# Substitutions in a nanobody against an alphaproteobacterial RNA-binding protein

The target was an RNA-binding protein from Alphaproteobacteria, possibly a single domain of it, and the binder was a 120-residue nanobody. All structures and effects on binding described here were predicted by computer, and none was measured.

Target sequence: MSDRLRLDKWLWHARFFKTRGLAQDIIQSGRMRVNGDKIHKSSREIGKGDVLTFPQADRVRVIRVIGIPLRRGSAPEAQIHYEDLDPIPSRMPEDPDAVSFPPPDA

Starting nanobody: QVQLQESGGGLVQAGGSLRLSCAASGSIGGVILMGWYRQAPGKQRELVAAISRSGSTVYANSVKGRFTISRDNAANTVYLQMNSLKPEDTAVYYCNVEAPGPGLFVDDYWGQGTQVTVSS

Predicted starting complex, target first:
Amino acid sequence: MSDRLRLDKWLWHARFFKTRGLAQDIIQSGRMRVNGDKIHKSSREIGKGDVLTFPQADRVRVIRVIGIPLRRGSAPEAQIHYEDLDPIPSRMPEDPDAVSFPPPDA
Amino acid sequence: QVQLQESGGGLVQAGGSLRLSCAASGSIGGVILMGWYRQAPGKQRELVAAISRSGSTVYANSVKGRFTISRDNAANTVYLQMNSLKPEDTAVYYCNVEAPGPGLFVDDYWGQGTQVTVSS
């Protein structure tokens, strides 16, 4: 019916945090934004179209909610429920023997 | 310490177009997300469109196909091209910039708002 879920459970199901408690800690610490609004309630419900900004590991993530994962499944299963708006660039070796190179001008 | 300068709002007839711009200046550690929000009287502020530093975009369903967000990364400027405007688009439009702060907190900055009025 309603495609909404508590933010802490959503983050755990979508595999952004290993446990629901870690998700709750981040939210309650004031490091979570939903659609630009700082929130502290881990029970805040979110749904499709919401944009989440939060720290994970050593960077800030920007995530659009696409769907509601019904369970904490595999990473590929989780990834269909969100879009990463600021993804980490893939590793792409430009030269197989060298890692130093001048920055591209363009 | 960050300043946002909005421009481009005004009065326009239904079916018309406006282009909003918002330039961010000052010391920003790196812009993560720039976007536009709007608030009509008596309503909650809602996301209209946002663009990440990688160029990924998000639109509210009510504006898809009519509005286009873009940015000039060198100038830390975000634009909102608003076409096929409807009276329902009447609101104050706010620019928002999100950037990383200390301890991985996200600092946000808001413009003063610019009025968009669409008459029928």

Residues are numbered sequentially along each chain, without an antibody numbering scheme.

In the starting model, the nanobody's CDR3 loop lay across the target's strands and nearby loops, from Arg31 and Arg33 to Thr53, Pro55 and Val60. CDR1 rested against target Val60 and Val62, while CDR2 met the loop carrying target Leu85 and Asp86. The framework also took part, with its Tyr37 against target Asn35, Leu47 against target Val51, and Arg45 in a salt bridge with target Asp37.

## Phe105Tyr

Phe105Tyr, in CDR3, left the modelled interaction essentially unchanged. Phenylalanine had touched target Gly30 and Arg31, and tyrosine kept only Arg31. The added hydroxyl found no hydrogen-bond partner on the target, so it apparently offered little. The starting design was kept.

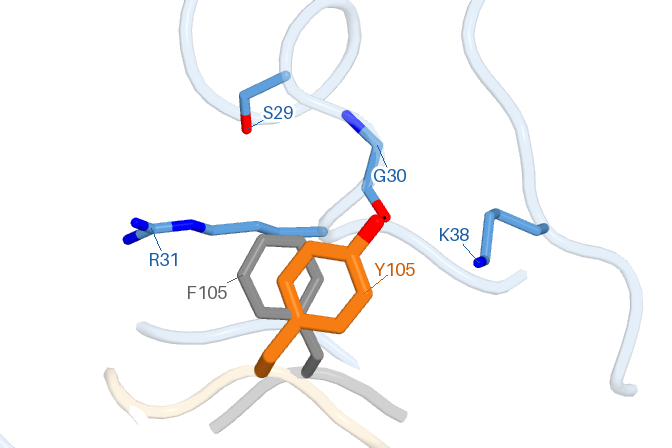
Phe105Tyr near target Gly30 and Arg31, with the old side chain gray, the new one orange and target residues blue. Here and below, any dashes link polar atoms that lie close in one sampled model; some don't hold up in repeat predictions, and the text doesn't count them.

## Val58Tyr + Tyr59Ile

This CDR2 pair was computed to be unfavorable. Binder Val58 had nestled among target Val51, Arg64 and Leu85, whereas binder Tyr59 had no consistent contact. The variant could not be placed reliably on the target. A tyrosine may be too bulky for the valine's space, but either substitution could have been responsible.

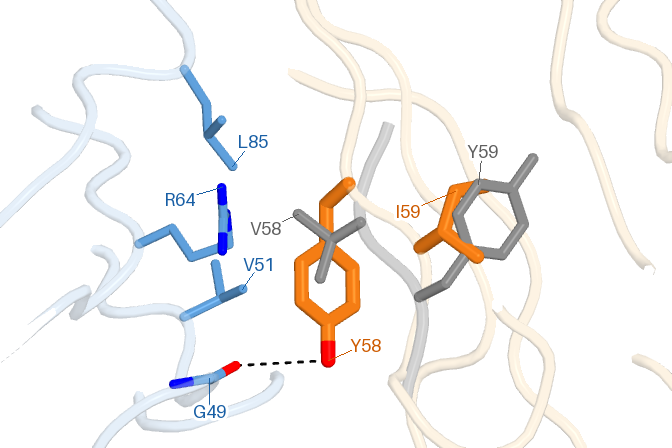
Val58Tyr + Tyr59Ile, with target Val51, Arg64 and Leu85.

## Pro100Ala

With Pro100Ala, in CDR3, the modelled interaction became much stronger. The proline had made no lasting contact, but alanine settled against target Val60. Binder Leu104 now reached that valine too, while binder Phe105 lost target Gly30. Proline restricts backbone geometry, so removing it plausibly let the loop close around the hydrophobic side chain. This variant became the best design so far.

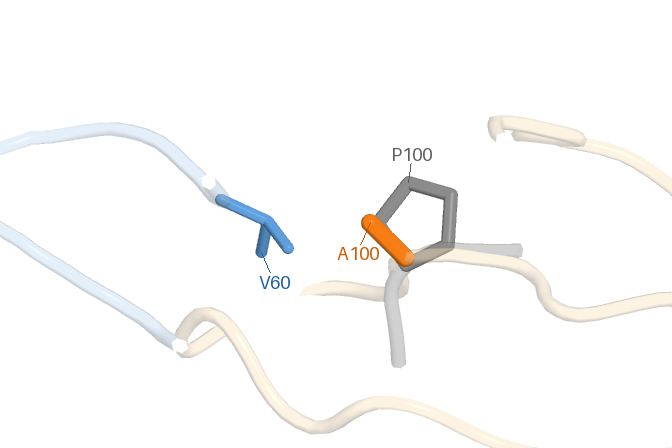
Pro100Ala beside target Val60.

## Leu104Ile + Asp108Tyr

Combining Leu104Ile + Asp108Tyr in CDR3 was computed to be strongly unfavorable. Binder Leu104 had fitted against target Pro55, Asp58, Arg59 and Val60, and binder Asp108 had formed a salt bridge with target Arg33. No dependable binding geometry emerged for the variant. It both reshaped a hydrophobic contact and removed a complementary charge, and either could have hurt.

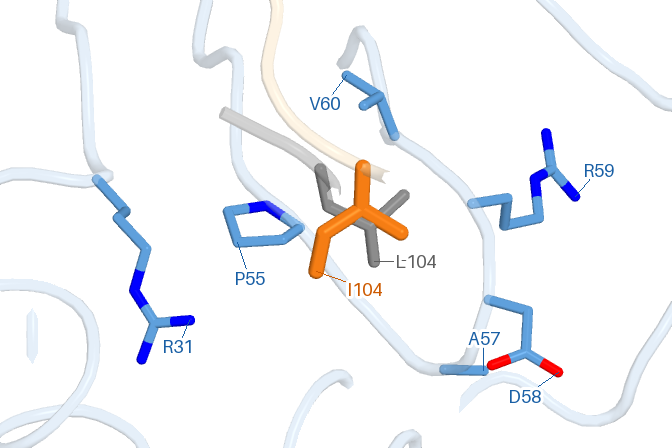
Leu104Ile, with target Pro55, Asp58, Arg59 and Val60.

## Ile32Phe + Phe105Tyr

The modelled interaction weakened sharply with Ile32Phe + Phe105Tyr. Binder Ile32, in CDR1, had lain against target Val60 and Val62, and binder Phe105 against target Arg31, but the variant's position was uncertain. Because Phe105Tyr had been neutral in the starting design, a rigid ring crowding the valines is the likelier cause, although Ile32Phe was not tested alone.

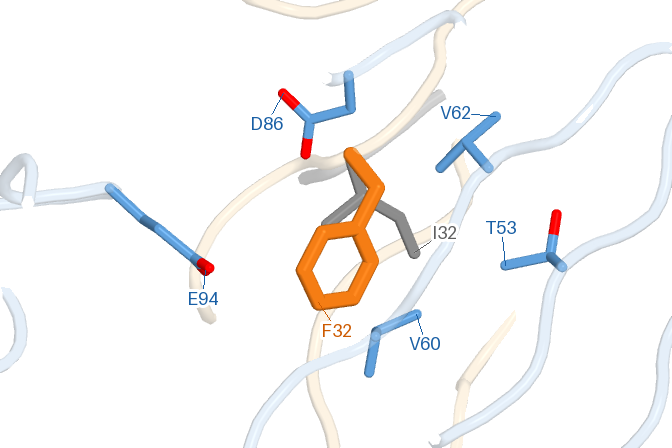
Ile32Phe near target Val60 and Val62.

## Leu104His + Phe105Tyr

Leu104His + Phe105Tyr, at neighboring CDR3 positions, was computed to be unfavorable. Histidine stayed beside target Asp58 and Arg59 and hydrogen-bonded to the Asp58 backbone, but gave up target Pro55 and Val60. The tyrosine only grazed target Arg31, while binder Glu98 moved into closer contact with target Thr53. The new polar bond probably did not repay the lost nonpolar contact, though the two substitutions cannot be separated here.

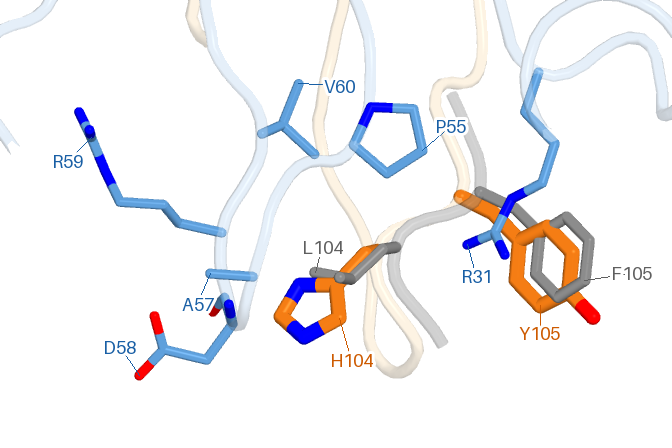
Leu104His + Phe105Tyr, with target Arg31, Pro55, Asp58, Arg59 and Val60.

## Leu104Ile

On its own, Leu104Ile weakened the modelled interaction. Isoleucine retained target Pro55, Asp58 and Arg59 but no longer reached Val60. Gains elsewhere did not compensate: binder Tyr37 met target Gly36, binder Leu47 met target Asn35, and binder Glu98 leaned on target Thr53.

Isoleucine branches closer to the backbone than leucine, so shape appears to matter here as well as hydrophobicity. The loss was smaller than with Leu104Ile + Asp108Tyr, suggesting that replacing the aspartate had carried its own cost.

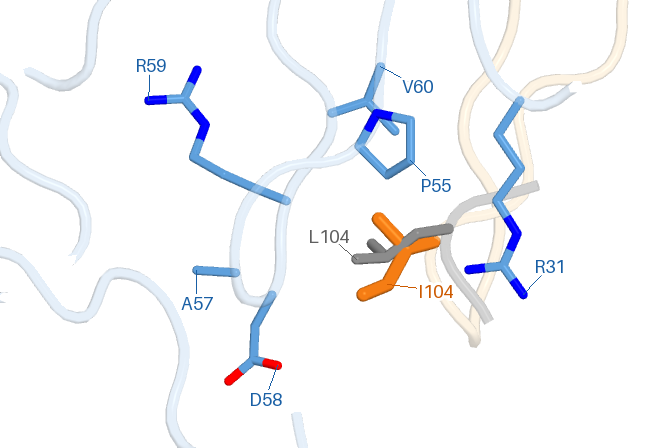
Leu104Ile among target Pro55, Asp58, Arg59 and Val60.

## Arg53Tyr

In CDR2, Arg53Tyr was computed to be unfavorable. The arginine had lain against target Asp86 and formed a salt bridge with it, whereas tyrosine hardly reached that residue. Losing the charge pair is the simplest explanation.

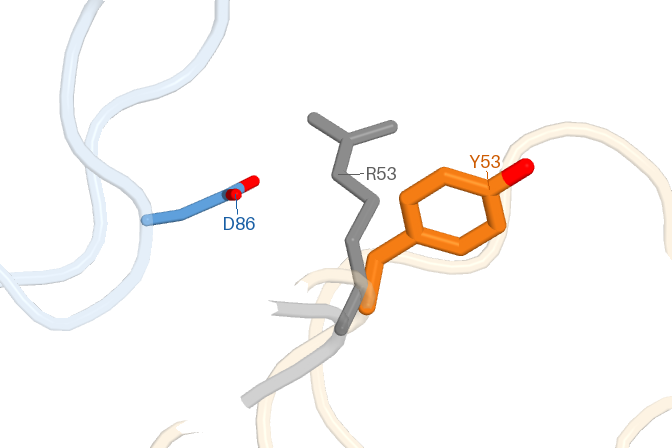
Arg53Tyr beside target Asp86.

## Leu104Gln + Asp108Phe

A much weaker modelled interaction followed Leu104Gln + Asp108Phe. The variant had no reliable placement, so its contacts could not be read. Glutamine put a polar amide where leucine had covered target Pro55 and Val60, and phenylalanine could not form the salt bridge to target Arg33. Both changes may have contributed.

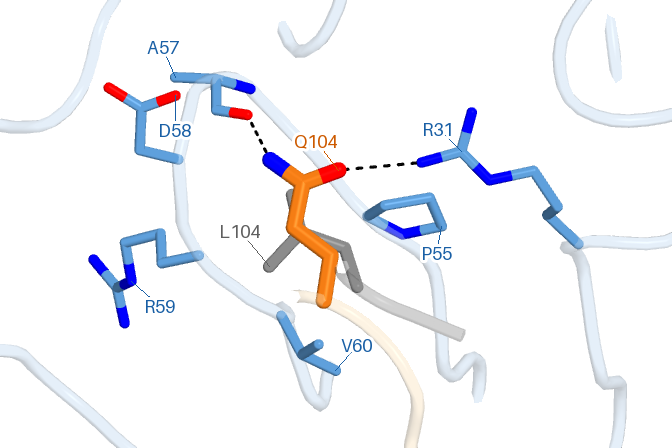
Leu104Gln, with target Pro55, Asp58, Arg59 and Val60.

## Arg53Asn

Arg53Asn also made the modelled interaction weaker. Like tyrosine, the short, neutral asparagine kept only marginal contact with target Asp86. That two such different replacements fell short suggests this position benefits from arginine's positive charge and reach.

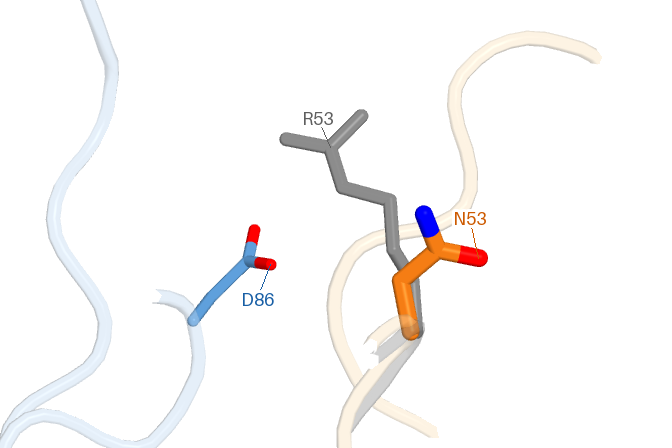
Arg53Asn beside target Asp86.

## Val106Ile

Val106Ile, in CDR3, was computed to be favorable. Isoleucine preserved valine's backbone hydrogen bond to target Arg33 and its contacts with target Arg33, Thr53 and Val60. Its extra carbon may have filled that space more completely. Binder Tyr37, Leu47 and Glu98 gained the same contacts as with Leu104Ile, so those alone do not explain the improvement. The best design so far now carried Pro100Ala + Val106Ile.

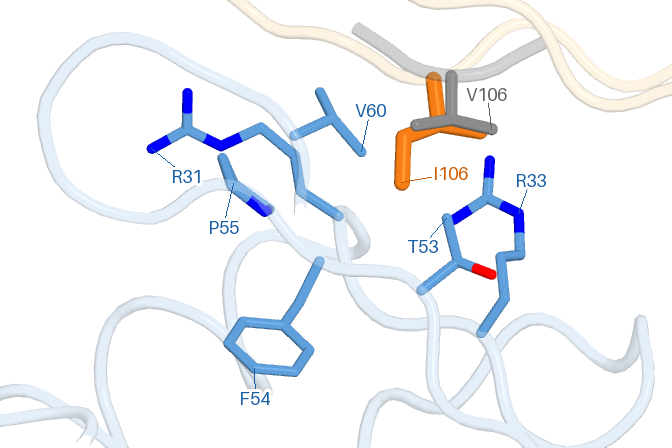
Val106Ile among target Arg33, Thr53 and Val60.

## Asn96Tyr

The modelled interaction became far weaker with Asn96Tyr, at the base of CDR3. Asparagine had made no regular contact with the target. Tyrosine reached target Gly36, but binder Leu47 lost both Asn35 and Val51 on the target. Binder Arg53 also moved away from the like-charged target Arg59, to no net benefit. The large ring may have wedged the framework away from the surface.

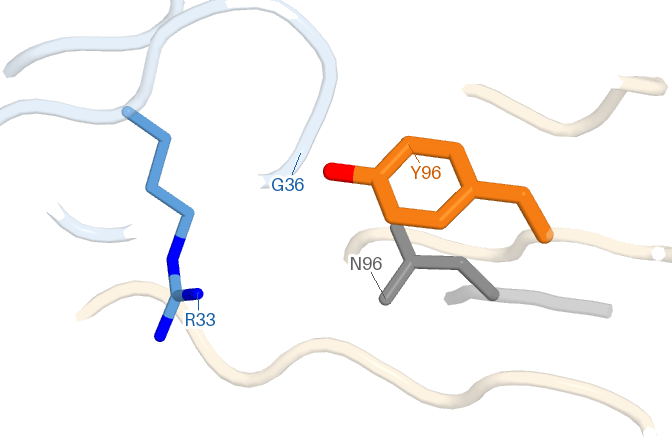
Asn96Tyr near target Arg33 and Gly36.

## Ile106Asp

Ile106Asp was computed to be highly unfavorable. Aspartate only brushed target Arg33 and Lys38, losing the backbone hydrogen bond and the contacts with target Thr53 and Val60. Binder Ala100 also left target Val60, and binder Leu47 left target Asn35. Despite the positive residues nearby, this site seems to need a nonpolar side chain, probably because burying a carboxylate is costly.

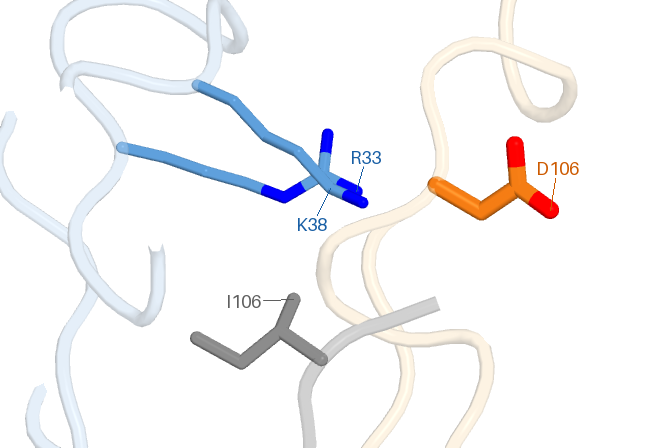
Ile106Asp with target Arg33 and Lys38, the old binder overlaid on the new pose.

## Ser54Arg

Ser54Arg, in CDR2, made no appreciable difference to the modelled interaction. Serine had hydrogen-bonded to the backbone of target Leu85. Arginine instead lay along target Asp86, Pro87 and Pro89, without forming a salt bridge. The lost bond and the added surface may have roughly canceled, and the substitution was not adopted at this point.

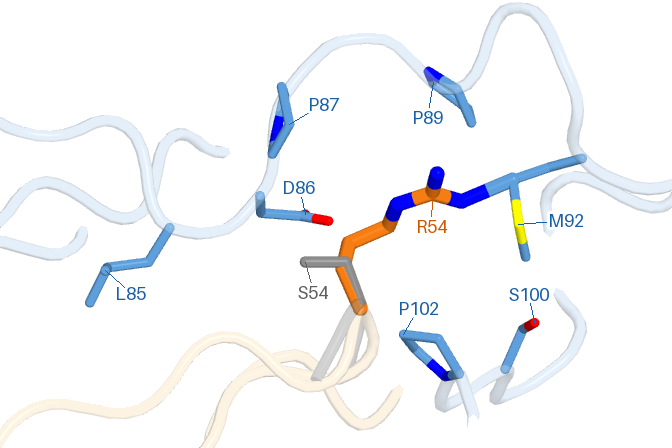
Ser54Arg near target Leu85, Asp86, Pro87 and Pro89, the old binder overlaid on the new pose.

## Ser54Arg + Ser56Ile

Together, Ser54Arg + Ser56Ile strengthened the modelled interaction. Both CDR2 serines gave up hydrogen bonds to the backbone of target Leu85. In exchange, isoleucine covered target Leu85 and Pro87, while arginine touched target Pro89, formed a salt bridge with Asp86 and hydrogen-bonded to the Pro87 backbone. Binder Arg53 also no longer sat close to target Arg59.

Since Ser54Arg alone had been neutral, the gain depended on adding isoleucine, which may have helped position the arginine. Whether Ser56Ile would suffice alone was not tested. Both were carried into the best design so far.

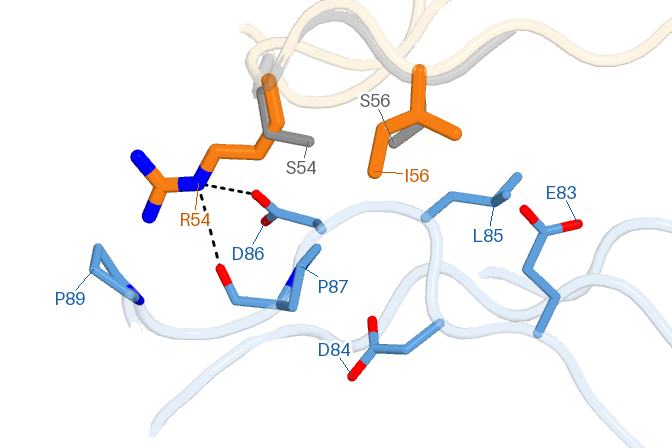
Ser54Arg + Ser56Ile along target Leu85, Asp86, Pro87 and Pro89.

## Val58Asp + Phe105Tyr

Val58Asp + Phe105Tyr was computed to be very unfavorable. Binder Val58 had rested against target Arg64 and Leu85, and binder Phe105 against target Arg31, but the variant could not be positioned with confidence. Aspartate might have paired with Arg64, yet it also brought a charge next to a leucine. As with the earlier tyrosine at this position, losing a compact nonpolar side chain may have hurt, although neither substitution was isolated.

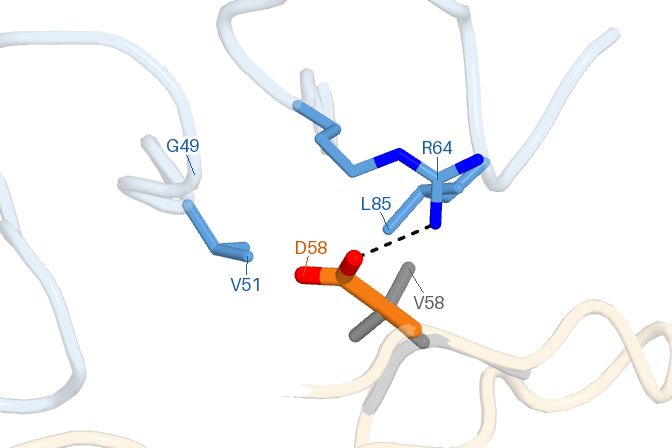
Val58Asp near target Val51, Arg64 and Leu85.

## The final design

The best design overall carried Ser54Arg + Ser56Ile + Pro100Ala + Val106Ile. Its modelled interaction was much stronger than that of the starting design, and its interface was predicted with confidence.

Final nanobody: QVQLQESGGGLVQAGGSLRLSCAASGSIGGVILMGWYRQAPGKQRELVAAISRRGITVYANSVKGRFTISRDNAANTVYLQMNSLKPEDTAVYYCNVEAAGPGLFIDDYWGQGTQVTVSS

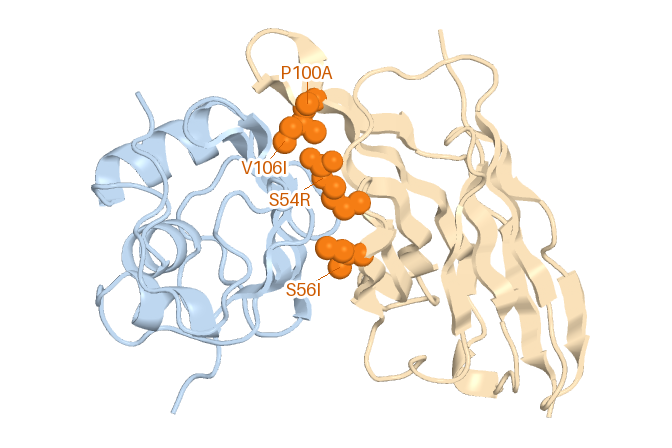
The final complex, with the target pale blue, the binder pale orange and side chains that differ from the start as orange spheres.

## What this target wants from a binder

The predictions favor closely fitted aliphatic side chains around target Val60. Binder Ala100, Leu104 and Ile106 converged there with Ile32. Alanine was preferred to proline at position 100, leucine to isoleucine at 104, and isoleucine to valine at 106, whose backbone also bonded to target Arg33.

Along the target loop from Leu85 to Pro89, they favor arginine at binder position 53 and the combination of Arg54 and Ile56, matching positive charge to target Asp86 and nonpolar surface to target Leu85 and Pro87. Binder Asp108, opposite target Arg33, and the hydrophobic Ile32 and Val58 also appear worth keeping, though that evidence came only from paired substitutions.

The predictions argue against a negative charge at binder position 106, a bulky ring at 96 and neutral replacements at 53, and they showed no benefit from tyrosine at 105. New contacts were generally poor compensation when a substitution cost the binder its hold on target Val60 or displaced the framework.